# Antibody Fv variants against a bacterial HEAT repeat domain-containing protein

The target was a bacterial HEAT repeat domain-containing protein: MAMNLDLWIERLRHEDAMTCEEAYHGERPTGPDVLPRLIAELHTSPDGFTRGKFIELLGEMGDASVVPVLIRELNHPEHVARQWAVTALEQLGIPEGVAAATRHRALHPEDG

The starting Fv, numbered sequentially along each chain, was: VH: EVKLHQSGAELVNPGASVKISCKAPGYTFTDEYIEWVKQRPGHGLEWIGEIYPGNGFTNYNEKFKDKATFTADTSSNTAYMQLSSLTSDDSAVYYCAKDKFEYWGQGTTVTVSS VL: DIELTQSPSSMYASLGERVTITCKASQDIFGILNWFQQKPGKSPKTLIYHASKLHDGVPSRFSGSGSGQDYSLIISSLEFEDMGIYYCLQDVLLPVTFGGGTKLELK

Predicted starting complex, target first:
């Protein structure tokens, strides 16, 4: 039985880090609504750990269409979000995204 | 209800600078970007850029990076946009917006005289 | 930059009529599309965010739908106060971009 998308998102946002990590590493929902939902959650997330999890998930999705979304995240006001975005672009492995991550590292070495 | 209050209309000479203010409710000022938008009469809307008042981080539309400068004063909960080297193309209504464009200021009309 | 193409650019409609305004993006914007209304001499008023979510205080006759590149704003039964210009905007990719607007006038 497929994981419910709303429940999965709720667990990913849980204040208890163990609950979030269990959701991240456990069964994930599938289908055409997952990617838009992750982007919507990223769009409204406060800074910090939870935002980083959505960025990481987008990098794991293997969908080239998210490259511009992750590139926008390189312009996030918080250093940690920019670090997550660099890693996600590299993991995704799309040439345009990898090039953007490389350029970012050169210009902003503090973001890793 | 979130209300954004912008400074009043400006009539300025070509080549001058102008600084527009946008005052937001105090307790939410640092939590989201303040957005800046240009609207020319009979033309479309253009995003100028944004500032994150919590740490001063900015994103500029490439088109406006040499025209606009954003600042924010957290003690007064006020964001500012300075427009420099004004020409007639800068005559427009300028808006601030907050919370991902859910709330808009009343607009500030800038008129660059000939 | 993402282009947002609104249709129609202007229209006349009668009170009580169902009105549909469309916004087409040049690429997928993942449902991150806002609709706002602007009346002459007034500040913009947000109606819909994330394609279909009604902003607080907006009458239920307004609704939004769409995904990917194709989005619609619907007014189920037009009222006099609904006259004005309607814009879409996308805020998922930088730079933020706006549709050209749709002017709605009473017939």
């Amino acid at each position: 039985m497929a994981m419910n998308l709303d429940l999965w998102i709720e667990r990913l946002r849980h204040e208890d880090a163990m609950t979030c990590e269990e959701a991240y590493h456990g069964e994930r929902p599938t289908g055409p609504d997952v990617l838009p939902r992750l982007i919507a959650e990223l769009h409204t997330s406060p800074d910090g750990f939870t935002r980083g999890k959505f960025i990481e998930l987008l990098g794991e999705m293997g969908d080239a269409s998210v490259v511009p979304v992750l590139i926008r995240e390189l312009n996030h006001p918080e250093h940690v979000a920019r670090q997550w975005a660099v890693t996600a672009l590299e993991q995704l492995g799309i040439p345009e995204g990898v090039a953007a991550a490389t350029r970012h590292r050169a210009l902003h070495p503090e973001d890793g | 209800e979130v209300k954004l209050h912008q400074s009043g209309a400006e009539l300025v000479n070509p080549g001058a600078s102008v600084k527009i203010s946008c005052k937001a409710p105090g307790y939410t000022f640092t939590d989201e970007y303040i957005e800046w938008v240009k609207q020319r009469p009979g033309h479309g809307l253009e995003w100028i850029g944004e500032i994150y008042p919590g740490n001063g981080f900015t994103n500029y539309n490439e088109k406006f990076k040499d025209k606009a400068t954003f600042t924010a004063d957290t003690s007064s909960n006020t964001a500012y946009m300075q427009l420099s080297s004004l020409t007639s193309d800068d005559s427009a209504v300028y808006y601030c917006a907050k919370d991902k464009f859910e709330y808009w200021g009343q607009g500030t009309t800038v008129t660059v005289s000939s | 930059d993402i282009e947002l193409t609104q249709s129609p650019s202007s229209m006349y409609a009668s009170l009580g009529e169902r009105v549909t305004i469309t916004c087409k993006a040049s690429q997928d914007i993942f449902g991150i599309l806002n609709w706002f209304q602007q009346k002459p001499g007034k500040s913009p008023k947000t109606l819909i965010y994330h394609a279909s979510k009604l902003h607080d205080g907006v009458p239920s006759r307004f609704s939004g739908s769409g995904s990917g590149q194709d989005y619609s704003l619907i007014i189920s039964s037009l009222e006099f106060e609904d006259m004005g210009i309607y814009y879409c905007l996308q805020d998922v990719l930088l730079p933020v971009t706006f549709g050209g607007g749709t002017k709605l006038e009473l017939k």

All structures and binding outcomes here came from prediction, and none was measured.

1. What the light-chain F30->Y and L94->A variant did to predicted binding, relative to the starting design, was reduce it. The Fv adopted a different pose. F30 had packed against target I39, S65 and V69, whereas Y30 lay on P36, R37 and A40. The short A94 lost leucine's contacts with target R72 and N75. Either mutation could have prompted the shift, and the start remained the incumbent.

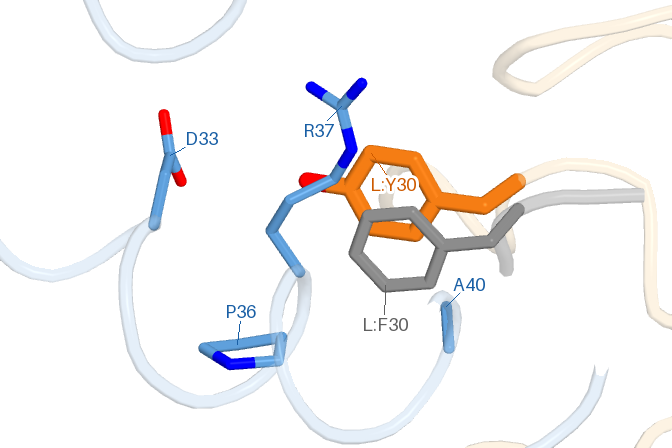
Light-chain F30->Y near target D33, P36, R37 and A40, with the old binder laid onto the new pose, the old side chain gray, the new one orange and target residues blue. Dashes in these pictures mark polar contacts in a single prediction; only those that persist from model to model count as bonds in the text.

2. Once light-chain I32->L, D91->A and L93->W were introduced, the predicted interaction weakened sharply, and the Fv could not be placed reliably. I32 had rested on target I39, A40 and H43, and L93 on P68 and V69. D91 had made backbone hydrogen bonds with target H43 and R72 and a salt bridge with R72. Alanine cannot form that bridge, though the other mutations may also have contributed.

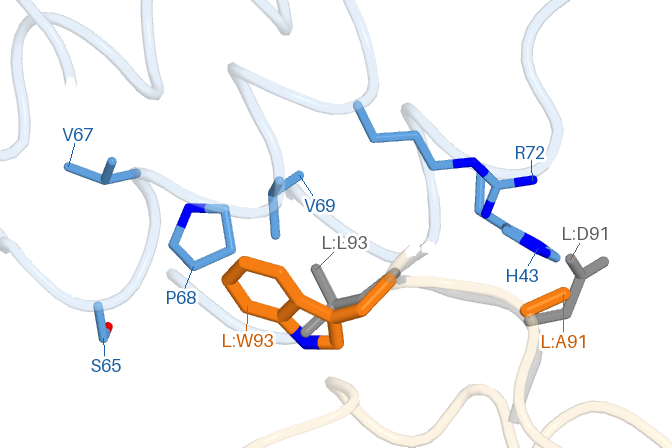
Light-chain L93->W and D91->A, laid onto the earlier pose, with target H43, S65, V67, P68, V69 and R72.

3. With light-chain I32->R in place, predicted binding fell steeply, and no dependable pose emerged. This lone mutation put a long, charged side chain where isoleucine had met target I39, A40 and H43. That largely nonpolar helical surface probably could not accommodate it.

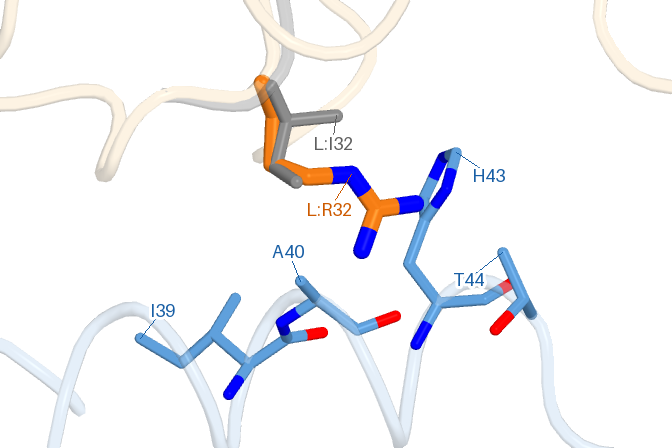
Light-chain I32->R, laid onto the earlier pose, with target I39, A40, H43 and T44.

4. The light-chain L93->I and L94->S changes seemed to help predicted binding, and this variant became the incumbent. I93 kept target P68 but released V69, which light-chain V92 picked up. S94 only grazed target R72 and N75, where leucine had packed. Heavy-chain F57 gained target R82, while light-chain D91 and V92 lost backbone hydrogen bonds to R72. The CDR-L3 loop may have settled more comfortably, but neither mutation could be credited alone.

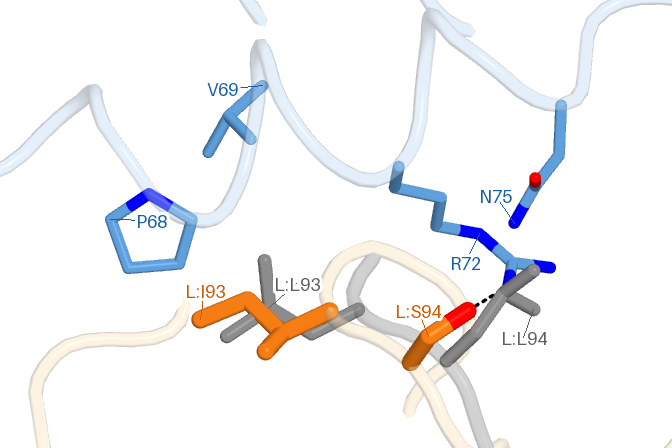
Light-chain L93->I and L94->S with target P68, V69, R72 and N75.

5. What heavy-chain Y52->F and F57->Y with light-chain F30->Y did to predicted binding was reduce it greatly, leaving the pose uncertain. In the incumbent, heavy-chain Y52 touched target P77, F57 spanned N75, H76, P77 and R82, and light-chain F30 covered I39, S65 and V69. Each mutation added or removed only a hydroxyl. F30->Y had now appeared in two poorer variants, hinting that its site disfavored a polar tip.

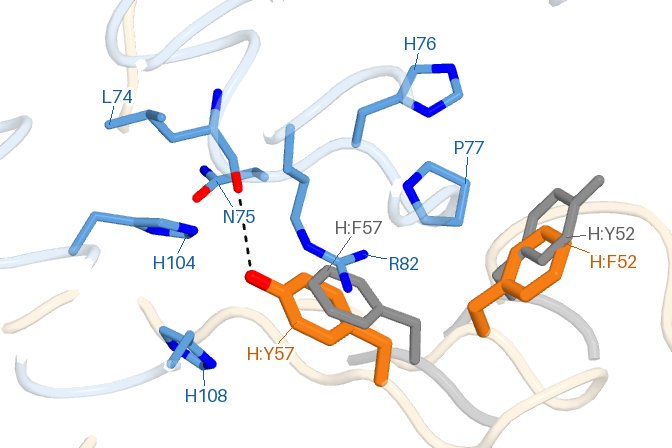
Heavy-chain F57->Y and Y52->F with target L74, N75, H76, P77, R82, H104 and H108.

6. Once heavy-chain Y52->F was introduced alone, the predicted interaction persisted essentially unaltered, and the incumbent stayed. Both rings packed against target P77, so the hydroxyl appeared dispensable. This pointed to the new tyrosines, singly or together, as the likelier trouble in variant 5.

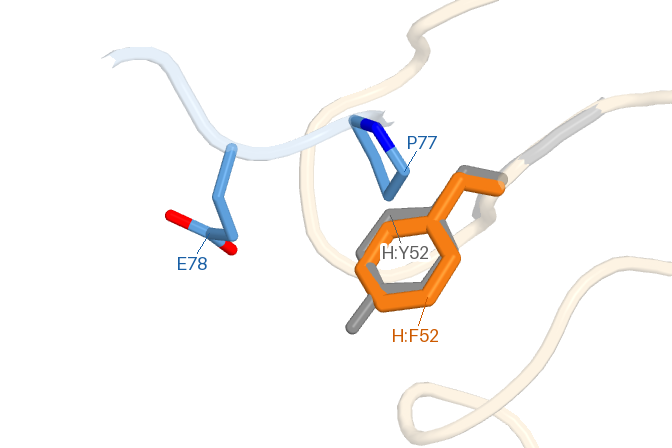
Heavy-chain Y52->F with target P77 and E78.

7. With heavy-chain Y33->N and F57->I and light-chain I93->S in place, predicted binding fell a long way. Y33 had packed on target P77 and hydrogen-bonded to the N75 backbone, but N33 made no lasting contact. I57 kept target N75 and R82 while losing H76 and P77, and S93 still touched P68. Light-chain F30 gained target L35, but heavy-chain N59 lost its hydrogen bond to the N75 backbone. The thinner cover over N75 and P77 plausibly explained the drop.

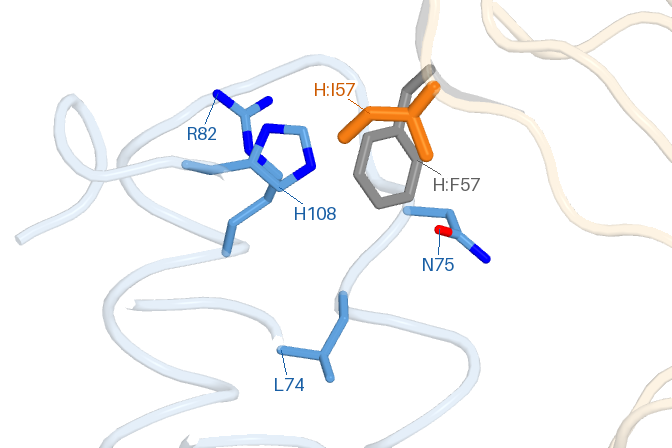
Heavy-chain F57->I with target L74, N75, R82 and H108, the old binder laid onto the new pose.

8. The heavy-chain N55->L and F57->M and light-chain V92->D changes seemed to hurt predicted binding badly, and no trustworthy pose was found. Leucine could not replace N55's side-chain hydrogen bonding at the target P77 backbone, and flexible methionine replaced the ring beside it. Aspartate brought a charge to where valine had met the hydrophobic target V69. Any of these could have been costly.

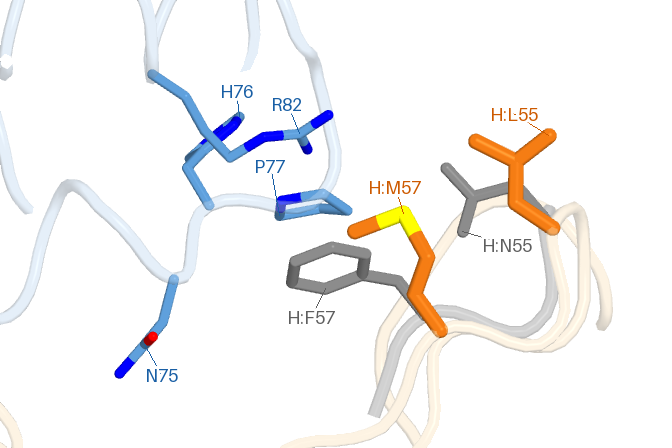
Heavy-chain F57->M and N55->L, laid onto the earlier pose, with target N75, H76, P77 and R82.

9. What the heavy-chain Y33->F, Y52->F and F57->N variant did to predicted binding was improve it, making it the incumbent. F33 gave up the hydrogen bond to the target N75 backbone but, like F52, stayed on P77. N57 touched only P77, shedding N75, H76 and R82, and light-chain F30 gained target L35. Rings around the proline apparently mattered more than broad coverage from position 57. Since Y52->F had been neutral alone, the benefit probably involved one or both of the other mutations.

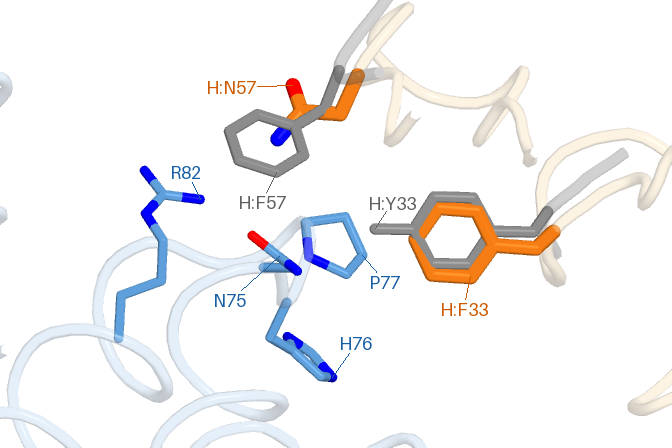
Heavy-chain F57->N and Y33->F with target N75, H76, P77 and R82.

10. Once light-chain F30->L and I93->L were introduced, the predicted interaction weakened drastically, with no credible pose. F30 had stretched across target L35, P36, I39, S65 and V69, and I93 had sat on P68. The starting design had docked with leucine at 93, so suspicion fell mainly on losing the broad ring at 30.

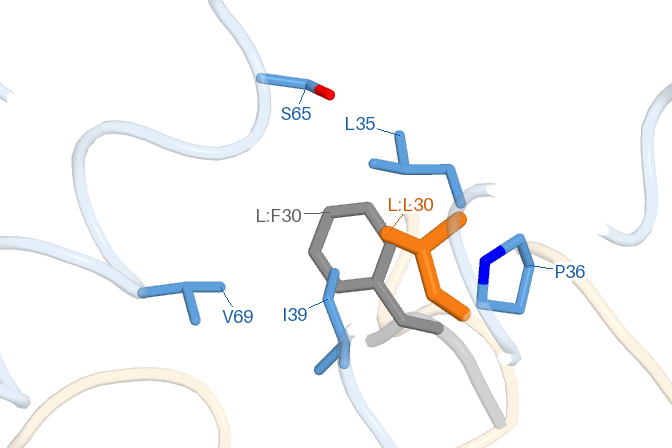
Light-chain F30->L, laid onto the earlier pose, with target L35, P36, I39, S65 and V69.

11. With light-chain S94->E in place, predicted binding fell. In the incumbent, serine hydrogen-bonded to target R72. Glutamate packed against that arginine, formed a salt bridge with it and hydrogen-bonded to N75, but heavy-chain N59 lost its bond to the N75 backbone. Light-chain D91 already paired with R72, so another acid may have added too little to repay that disturbance.

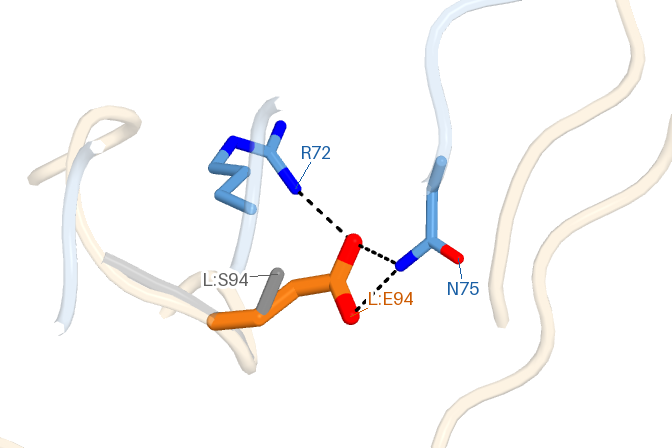
Light-chain S94->E with target R72 and N75.

12. The heavy-chain F52->V and light-chain I32->V changes seemed to hurt predicted binding severely, leaving the Fv without a convincing placement. F52 had lain against target P77, and I32 against I39, A40 and H43. Both replacements were hydrophobic but smaller, suggesting that at least one site needed volume as well as nonpolar character.

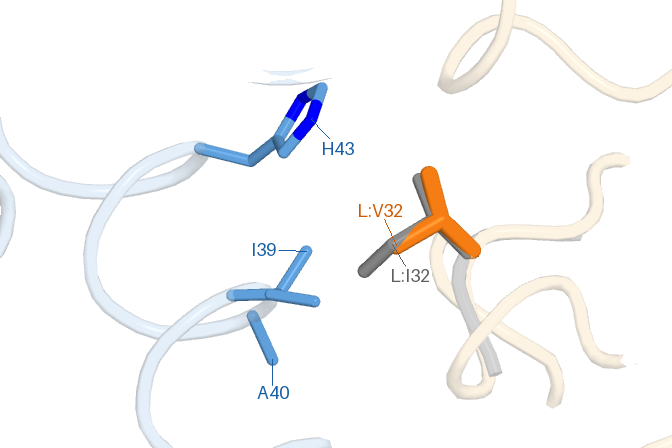
Light-chain I32->V with target I39, A40 and H43.

13. What heavy-chain N55->D with light-chain V92->L and S94->L did to predicted binding was reduce it substantially. D55 lost the hydrogen bond to the target P77 backbone, as might be expected when an amide donor is removed. L92 kept target V69, and L94 packed on R72 without serine's hydrogen bond. Light-chain L92 and D91 gained backbone bonds to R72, and heavy-chain N57 took over from N59 at the N75 backbone. These gains apparently did not offset the losses, which included light-chain F30's contact with target V69 and I32's with I39.

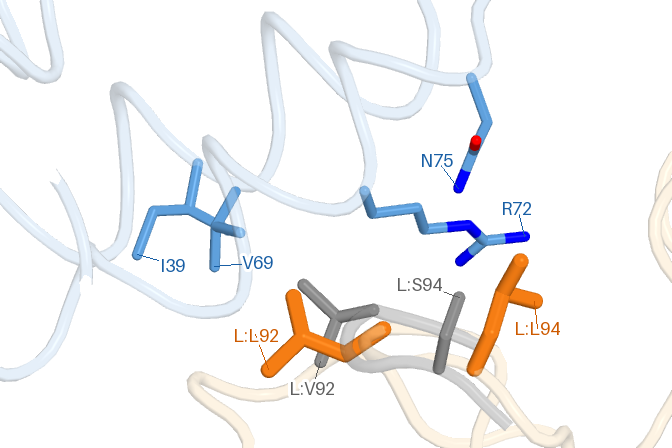
Light-chain V92->L and S94->L with target I39, V69, R72 and N75.

14. Once heavy-chain E102->L was introduced, the predicted interaction strengthened, and this variant became the incumbent. Neither side chain at this CDR-H3 position touched the target consistently. Elsewhere, light-chain D91 gained a hydrogen bond to target H43 and a backbone bond to R72, and S94 added packing against R72. The effect was presumably indirect, perhaps through loop positioning or the removed charge, but the contacts did not reveal how.

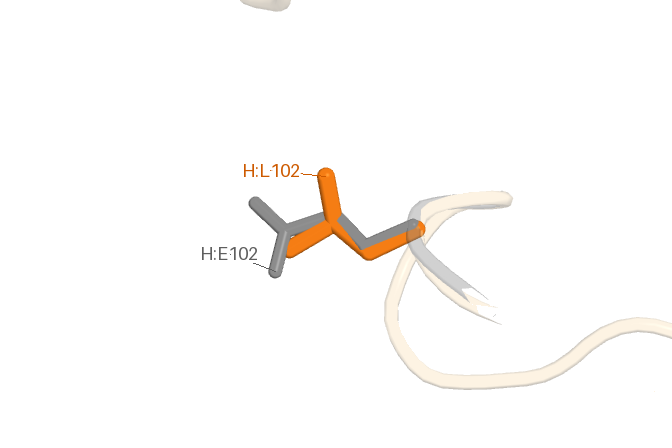
Heavy-chain E102->L, with no target residue close enough to be drawn.

15. With heavy-chain F52->I and N59->D in place, predicted binding fell markedly. I52 still met target P77, though without a flat ring. N59 had packed on target N75 and hydrogen-bonded to its backbone, whereas D59 scarcely reached it. Light-chain S94 lost its hydrogen bond to target R72, and heavy-chain K100 came close to that like-charged residue. Losing the amide may have unsettled this polar network, although F52->I could have shared the blame.

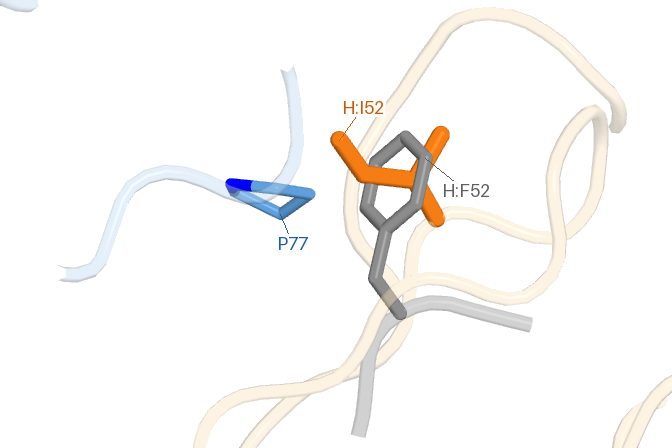
Heavy-chain F52->I with target P77.

16. The heavy-chain F52->Y and light-chain F30->A and S94->L changes seemed to hurt predicted binding greatly, and the pose became unreliable. Tyrosine at 52 had earlier served as well as phenylalanine against target P77. The likelier causes were alanine, too small to cover target L35, I39, S65 and V69 as F30 had, and leucine, which lacked S94's hydroxyl for R72.

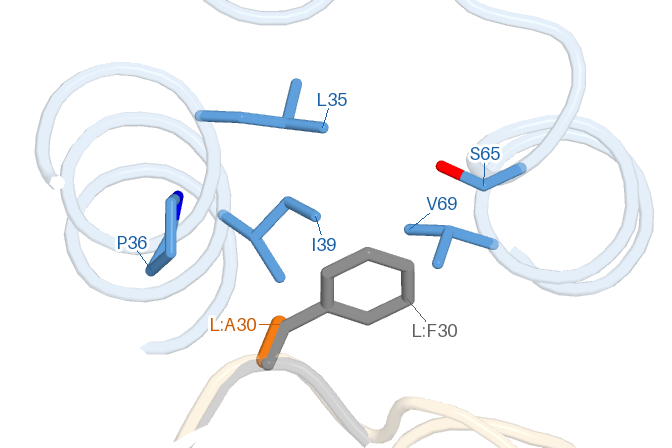
Light-chain F30->A, laid onto the earlier pose, with target L35, P36, I39, S65 and V69.

17. What heavy-chain K100->P with light-chain V92->L and I93->L did to predicted binding was reduce it heavily, and the Fv docked differently. P100 lost lysine's contact with target H43. Position 92 moved from target V69 to I39 and A40, and position 93 from P68 to P36. Proline may have reshaped CDR-H3, since each leucine had appeared before without such a shift, but it was never tested alone.

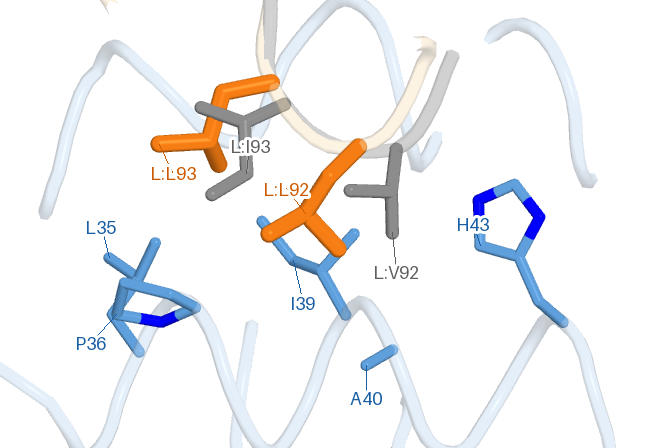
Light-chain V92->L and I93->L with target L35, P36, I39, A40 and H43, the old binder laid onto the new pose.

18. Once light-chain I93->G and S94->D were introduced, the predicted interaction weakened considerably. Glycine only brushed target P68 and R72, losing isoleucine's packing on P68. D94 hydrogen-bonded to target N75 instead of R72, and light-chain D91 lost its hydrogen bonds to H43. Heavy-chain E50 gained a salt bridge with target R72, and N57 traded packing on P77 for a bond to its backbone. As in variant 11, an acid at 94 accompanied a decline, here perhaps compounded by a looser loop.

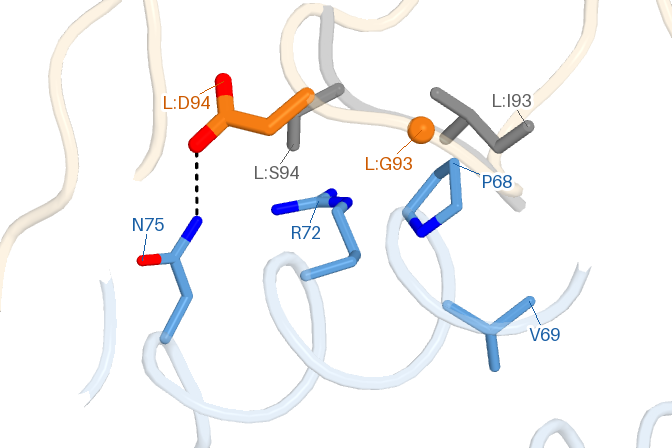
Light-chain S94->D and I93->G with target P68, V69, R72 and N75.

Variant 14 was the best overall, with a confidently modelled interface and far better predicted binding than the start. It carried heavy-chain Y33->F, Y52->F, F57->N and E102->L, and light-chain L93->I and L94->S.

Its sequence was: VH: EVKLHQSGAELVNPGASVKISCKAPGYTFTDEFIEWVKQRPGHGLEWIGEIFPGNGNTNYNEKFKDKATFTADTSSNTAYMQLSSLTSDDSAVYYCAKDKFLYWGQGTTVTVSS VL: DIELTQSPSSMYASLGERVTITCKASQDIFGILNWFQQKPGKSPKTLIYHASKLHDGVPSRFSGSGSGQDYSLIISSLEFEDMGIYYCLQDVISPVTFGGGTKLELK

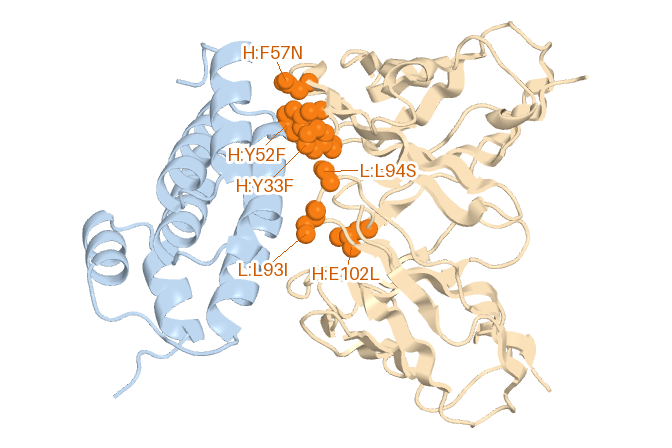
The whole final complex, with the target pale blue, the binder pale orange and side chains that differ from the start as orange spheres.

On the target's helices, the predictions favored well-fitted hydrophobic side chains: light-chain F30 across L35, I39, S65 and V69, I32 on I39, A40 and H43, V92 on V69, and I93 on P68. Target H43 was also held by light-chain H50 and D91 and heavy-chain K100. At target R72, the preferred arrangement was a salt bridge from light-chain D91 with a small, neutral hydrogen-bonding serine at 94.

Around target P77, the predictions favored aromatic rings at heavy-chain 33 and 52, with asparagine at 57. Asparagines at heavy-chain 55 and 59 bonded to the target P77 and N75 backbones, and every variant that lost the N59 bond fared worse. Away from the interface, leucine was preferred to glutamate at heavy-chain 102.

The clearest things to avoid were arginine at light-chain 32 and glutamate at light-chain 94, each predicted to be harmful alone. Combined mutations also argued, less conclusively, against replacing light-chain F30 or D91, shrinking light-chain I32 or I93, removing the rings at heavy-chain 33 and 52 or the amides at 55 and 59, and putting proline at heavy-chain 100.